Designing a nanobody against ribosomal protein bS6

The target is small ribosomal subunit protein bS6 from Ehrlichia ruminantium: MPLYEFTFIAQQGLTQYELEGLVKGLSSLLTKNGAELLKYEYWGLLDFAYAIDKMNKGHYCMMYIRSSSTSMDEFKRKVRLNEDVLRFLCLKRDKLPEGDSLMVQASQA

The starting binder is a nanobody, numbered sequentially along its chain: QVQLVESGGGLVQPGGSLRLSCAASRSISNIYLAGWYRQAPGKERESVASHIGGSAKGYADSVKGRFTISRDNAKNTVYLQMNSLKPEDTAVYYCTTRDVMRGGESWGQGTQVTVSS

Co-folded model of the target and the binder:
């Protein structure tokens, strides 16, 4: 099955508890359709390079997902309806990277 | 469809400096991630530096303190300042961007950096 890097930005007003709930909800949605969440990284509450809906920060989150393209399309459709997710980007990947990405390091600067 | 063109590579002696530029064909002000990757012959492509959101930056451990990523939105350009270069920095360096508004990832064709005495 294909591998996807799914990055999303959640609205800045979510508490830690609410963000964890969002992530668990998205993970549940994946497994219901036979997809598998392989890796999750939280990149932090980071400034935008530009304003999104008059906000200047967002929670940057990344998932590596093994899924059929059909299941991934359905996942994206449902994520698009979620009011707490401002933006997302889904990229097909050849392999799961080892270790933490530079984006985890960037969130600590 | 952002086109990215890298420049500024070349041959330099160990300890030298180079500044790589990545010119974008469109405004980069909406890009949430800009980055530099490198690939040496026979090796996998590796991430070197990332610029995320407005100001957050990350670097591979092998280049921390020597390389600096920056961006100039007015010039639609991303830079990599490379100081104290070592032979192990020899690679083709690729610029990449991710844009959530247009939905995509773009890569340049690469610029060769060779560090040799």
């Amino acid at each position: 099955m294909p591998l996807y890097e799914f990055t999303f930005i959640a609205q800045q007003g979510l508490t830690q508890y609410e963000l964890e709930g969002l992530v668990k909800g998205l993970s549940s949605l994946l497994t219901k359709n036979g997809a598998e969440l392989l890796k999750y990284e939280y990149w932090g509450l980071l400034d935008f390079a530009y304003a999104i809906d008059k906000m200047n920060k967002g929670h940057y989150c990344m998932m590596y997902i093994r899924s059929s393209s059909t299941s991934m399309d359905e996942f994206k459709r449902k994520v698009r309806l979620n009011e707490d997710v401002l933006r997302f980007l889904c990229l097909k990947r050849d392999k799961l990277p080892e270790g933490d990405s530079l984006m985890v390091q960037a969130s600590q600067a | 469809q952002v086109q990215l063109v890298e420049s500024g590579g070349g041959l330099v002696q160990p300890g030298g400096s180079l500044r790589l530029s990545c010119a974008a064909s469109r405004s980069i002000s909406n890009i949430y991630l800009a980055g530099w990757y490198r690939q040496a012959p026979g090796k996998e492509r590796e991430s070197v530096a990332s610029h995320i959101g407005g100001s957050a930056k990350g670097y591979a451990d092998s280049v921390k303190g020597r390389f600096t990523i920056s961006r100039d939105n007015a010039k639609n350009t991303v830079y990599l300042q490379m100081n104290s270069l070592k032979p192990e920095d020899t690679a083709v360096y690729y610029c990449t961007t991710r844009d959530v508004m247009r939905g995509g990832e773009s890569w340049g064709q690469g610029t060769q950096v060779t560090v040799s005495s």

The site includes a strand surface (target Glu5, Thr7, Ile9, Trp43, Tyr60 and Arg87 to Leu91), the stretch from Leu46 to Ile52, and a helix running from Leu102 to Ser107. At the start, the binder's CDR1 and CDR3 lie against the strands, while CDR2 reaches Leu46, Asp47 and the helix. Binder Arg98, Glu105 and Glu44 form salt bridges with target Glu5, Arg93 and Lys95, respectively. All structures and binding outcomes here come from a prediction model, not from measurement.

1. S50G + G53D, both in CDR2, is predicted to leave binding about the same. Binder position 50 remains at the fringe of the helix. The new Asp53 packs on target Ala49 and hydrogen-bonds to its backbone, but binder Gly54 loses its backbone bond to target Asp47. Gain and loss may cancel, and the starting sequence remains the working design.

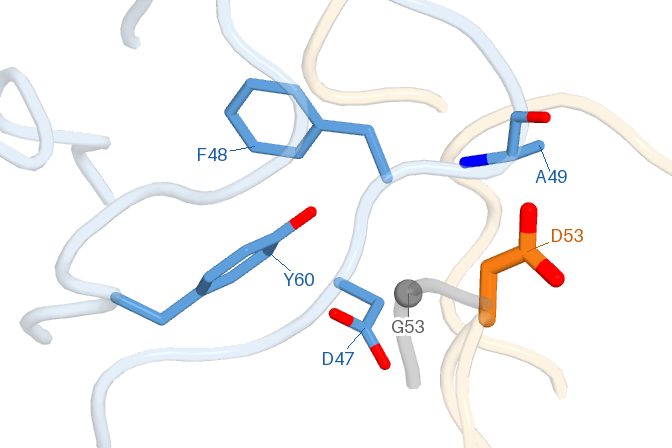
G53D near target Asp47, Phe48, Ala49 and Tyr60, with the old side chain gray, the new one orange and target residues blue. In every panel, a dashed line is a polar contact in that particular model; the description keeps to bonds found in a majority of the models.

2. L33W + G58L is expected to reduce affinity, and the mutant has no reliable pose. In the working design, CDR1 Leu33 rests on target Met103, and CDR2 Gly58 grazes Leu102 and Ala106. Both changes add bulk beside the helix, so crowding is plausible, though either could be responsible.

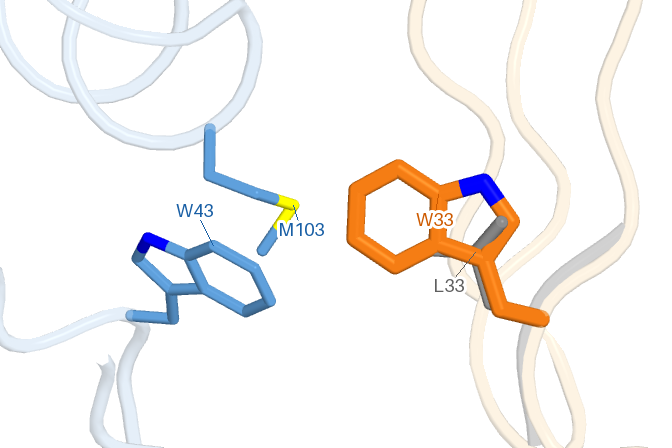
L33W beside target Trp43 and Met103.

3. With I31L + Y59S, predicted affinity is essentially unchanged. CDR1 residue 31 gives up a marginal touch on target Ala49, and CDR2 residue 59 skims Leu102 and Gln105 both before and after. Neither side chain seems to contribute much, and neither change is kept.

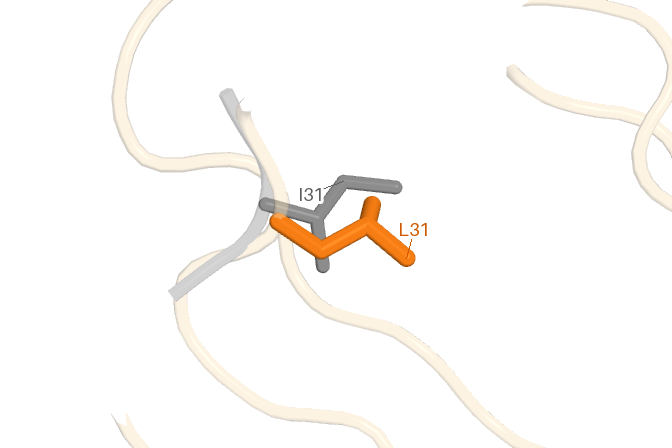
I31L, with no target residue near enough to draw.

4. A56L + R98F is computed to be strongly unfavorable, and the model cannot place the mutant with confidence. CDR3 Arg98 normally pairs with target Glu5 and lies across Leu89 and Leu91. Phenylalanine cannot form that salt bridge, though the larger side chain at CDR2 position 56, near target Leu46 and Ala106, may also hurt.

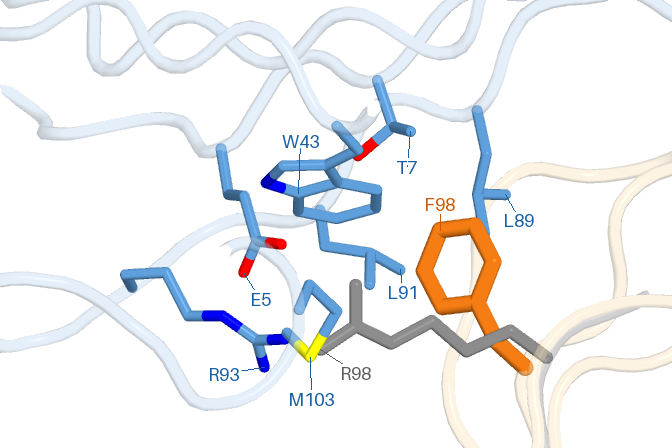
R98F, laid onto the earlier design's pose, near target Glu5, Leu89, Leu91 and Arg93.

5. L33F + R98Q is predicted to diminish binding sharply, again without a dependable pose. Glutamine is polar but has no charge to offer target Glu5, and phenylalanine puts a ring where binder Leu33 met target Met103. Both positions have now suffered twice, though never changed alone.

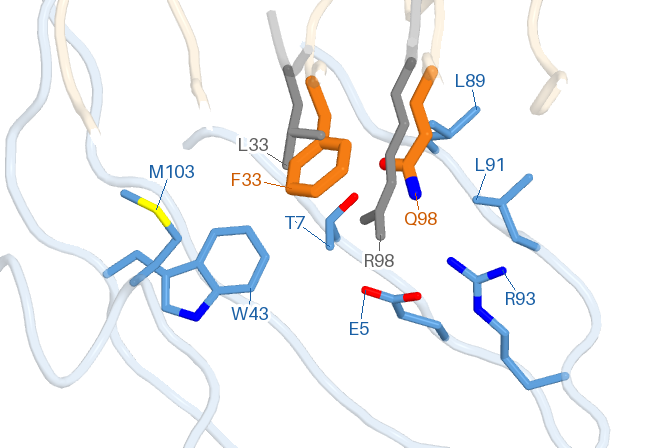
R98Q and L33F near target Glu5, Trp43, Leu89 and Met103.

6. The CDR1 mutant S29K + Y32W is computed to be neutral. Lys29 settles against target Tyr50, which serine only brushed. Trp32 retains the tyrosine's contacts with target Thr7, Tyr60 and Leu89, and adds Phe8 and Ile9. More contact need not mean a better design, and the working design stands.

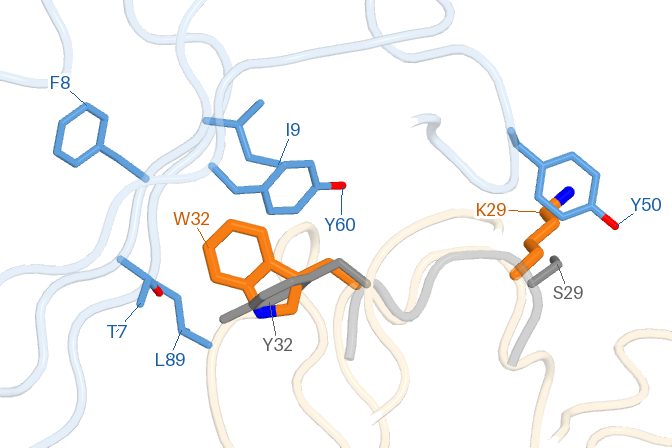
Y32W and S29K with target Thr7, Phe8, Ile9, Tyr50, Tyr60 and Leu89.

7. G54Q + A56N, in CDR2, is predicted to boost binding. Gln54 trades glycine's backbone bond with target Asp47 for packing along Asp47, Phe48 and Ala49. Asn56 hydrogen-bonds to the backbone of target Ala106, which alanine scarcely reached. Binder Ser29 and Tyr32 also gain contact with target Tyr50 and Trp43, respectively. Amide side chains may suit these edges because they can both pack and hydrogen-bond. This mutant becomes the working design.

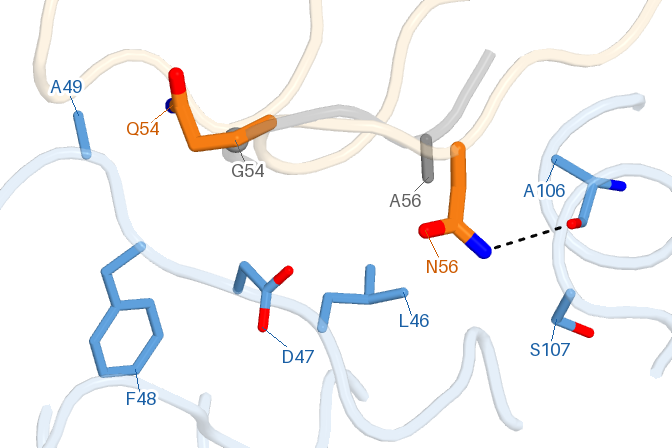
G54Q and A56N with target Asp47, Phe48, Ala49 and Ala106.

8. Predicted affinity decreases with Q54S + G104V, which is set aside. Ser54 hydrogen-bonds to target Asp47 but lacks glutamine's packing from Asp47 to Ala49. CDR3 residue 104 stays only marginally in touch with target Leu89. The lost packing is the more visible explanation, although replacing glycine could also strain CDR3.

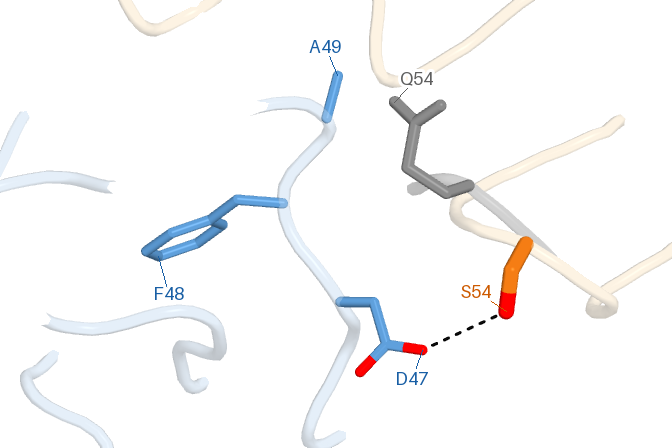
Q54S beside target Asp47, Phe48 and Ala49.

9. Y32K + S50N is expected to reduce affinity and is not carried forward. Lys32 bonds to the backbone of target Asp47 and touches Phe48 and Tyr60, but abandons Thr7, Trp43 and Leu89. Asn50 meets target Leu102 and Met103 much as serine does in the working design. A charge among aromatic rings, or an amide against a nonpolar helix face, may be costly.

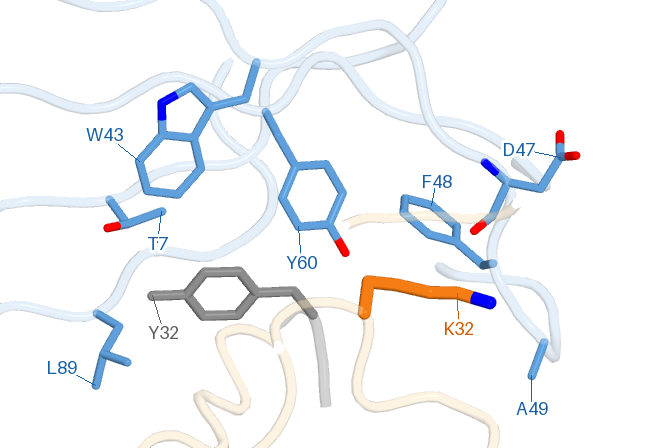
Y32K among target Thr7, Trp43, Asp47, Phe48, Tyr60 and Leu89.

10. S50V + M101I is expected to enhance affinity. Val50 contacts the same target Leu102 and Met103, now with a nonpolar side chain that probably matches them better. In CDR3, Ile101 packs on target Ile52, whereas methionine only grazed Arg87. Binder Ile52 also reaches target Ala106, and binder Tyr59 gains a backbone hydrogen bond to Gln105. Both changes enter the working design.

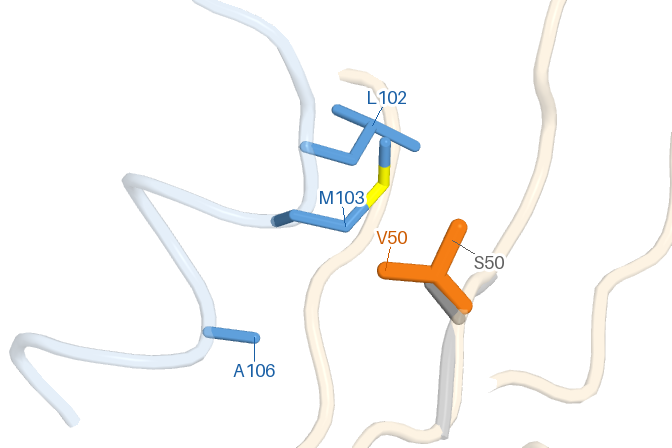
S50V against target Leu102, Met103 and Ala106.

11. Q54S + N56A is computed to be unfavorable, so the amides stay. Ser54 makes a backbone bond with target Asp47 but no longer covers Ala49, while Ala56 still touches Ala106. Binder Arg98 gains packing on target Leu89 and Leu91, but CDR1 loses a hydrogen bond to Ala49 and contacts with Thr7 and Trp43. The longer CDR2 side chains may help seat the neighboring loop.

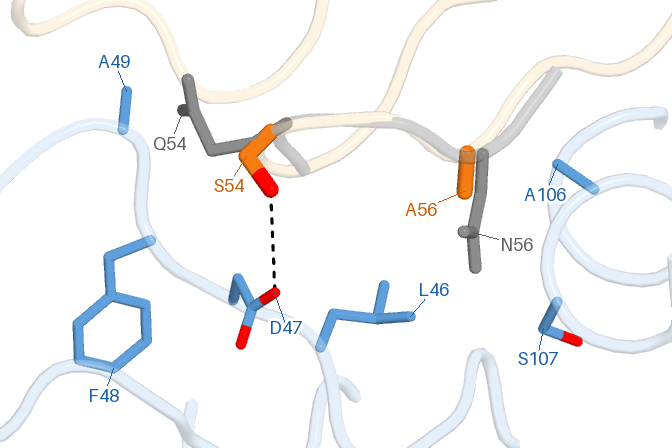
Q54S and N56A with target Asp47, Phe48, Ala49 and Ala106.

12. For the CDR3 mutant R98Y + D99E, predicted affinity decreases. Tyr98 hydrogen-bonds to target Thr7 and packs on Trp43, Leu89 and Leu91, while residue 99 remains peripheral. The change removes a like-charge approach to target Arg93, but also the salt bridge to Glu5. That bridge appears to outweigh the added packing, and the working design is retained.

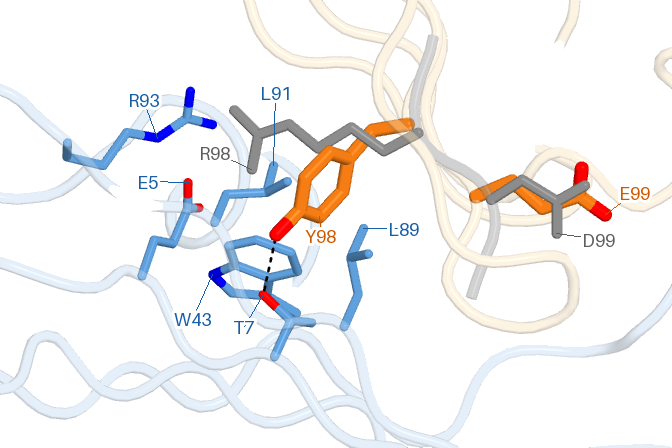
R98Y and D99E near target Glu5, Thr7, Trp43, Leu89 and Leu91.

13. V50S + G104E is predicted to diminish binding greatly and is discarded. Ser50 holds target Leu102 but loses Met103. Binder Leu33 and Ile52 also lose target Trp43 and Ala106, respectively, while Glu104 hardly meets Leu89. Valine may support a whole nonpolar cluster, though a cost from the glutamate cannot be excluded.

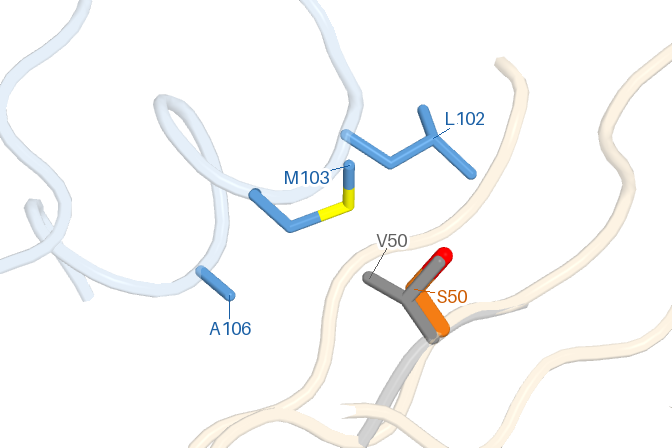
V50S beside target Leu102, Met103 and Ala106.

14. With Y32T + I52L, predicted affinity increases. The smaller Thr32 gives up target Thr7 but keeps Trp43 and Tyr60. CDR2 Leu52 retains target Leu46, Met103 and Ala106 and adds Trp43 and Ser107. In CDR3, Arg98, Val100 and Ile101 gain target Leu89, Thr7 and Phe48, respectively. Removing the ring may let the neighbors settle closer, or leucine may simply fit better. This mutant is the new working design.

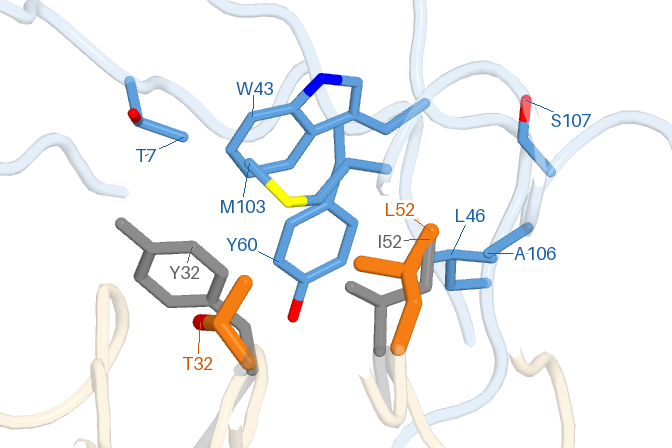
I52L and Y32T with target Thr7, Trp43, Leu46, Tyr60, Met103, Ala106 and Ser107.

15. V50S + I101M, which restores two starting residues, is computed to be highly unfavorable and is dropped. Ser50 still contacts target Leu102 and Met103. Met101 keeps target Ile52 but exchanges Phe48 for Tyr50 and Arg87. Other contacts rearrange, with binder Thr32 leaving target Tyr60 and binder Leu52 leaving Ala106. Both mutants carrying V50S lose that Ala106 contact, suggesting that valine steadies CDR2 on the helix.

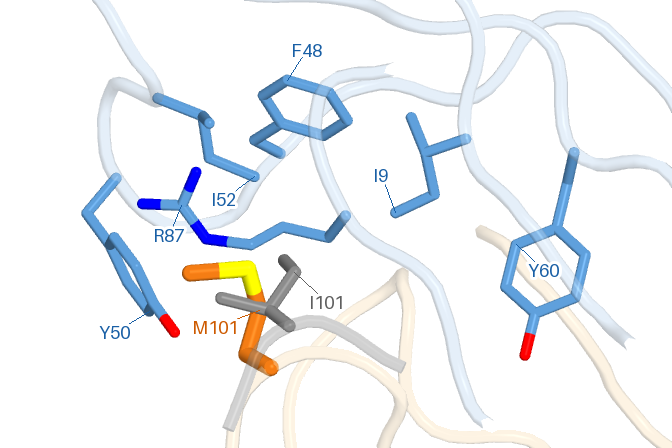
I101M among target Ile9, Phe48, Tyr50, Ile52 and Arg87.

16. R98Y + V100D is expected to reduce affinity severely, and the pose shifts. Tyr98 sits on target Arg87 and Phe88, with no bridge to Glu5. Asp100 pairs with target Arg87 but forfeits valine's packing on Thr7, Ile9, Phe88 and Leu89, and binder Ile101 leaves target Phe48 and Ile52. One new salt bridge seems a poor substitute for these anchors.

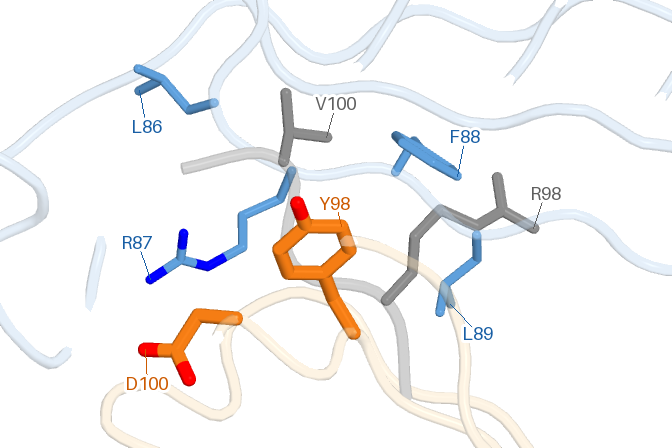
R98Y and V100D near target Leu86 to Leu89, with the old binder laid onto the new pose.

The best design is mutant 14, carrying Y32T + S50V + I52L + G54Q + A56N + M101I. It is predicted to bind far better than the start, with a confidently modelled interface.

Its sequence is: QVQLVESGGGLVQPGGSLRLSCAASRSISNITLAGWYRQAPGKERESVAVHLGQSNKGYADSVKGRFTISRDNAKNTVYLQMNSLKPEDTAVYYCTTRDVIRGGESWGQGTQVTVSS

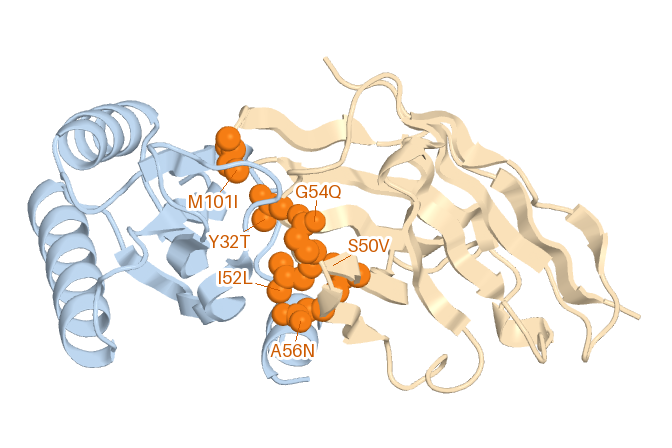
The final complex, with the target pale blue, the binder pale orange and the changed side chains as orange spheres.

For this target, the predictions favor aliphatic packing supported by salt bridges. Binder Leu33, Val50 and Leu52 together cover target Trp43, Leu46 and the Leu102 to Ser107 helix. Val100 lies on the strands, Ile101 meets target Phe48 and Ile52, and a small threonine suffices at binder position 32. At the edges, binder Asn30, Gln54 and Asn56 place amides against the Asp47 to Tyr50 loop and Ala106. Binder Arg98 is best kept opposite target Glu5, and the bridges from binder Glu44 and Glu105 persist, though neither was varied.

The predictions disfavor replacing binder Arg98, aromatic rings at 33, serine in place of Val50 or Gln54, lysine at 32, aspartate at 100, and larger residues at 104. Because every change came with a partner, these preferences are inferences from pairs.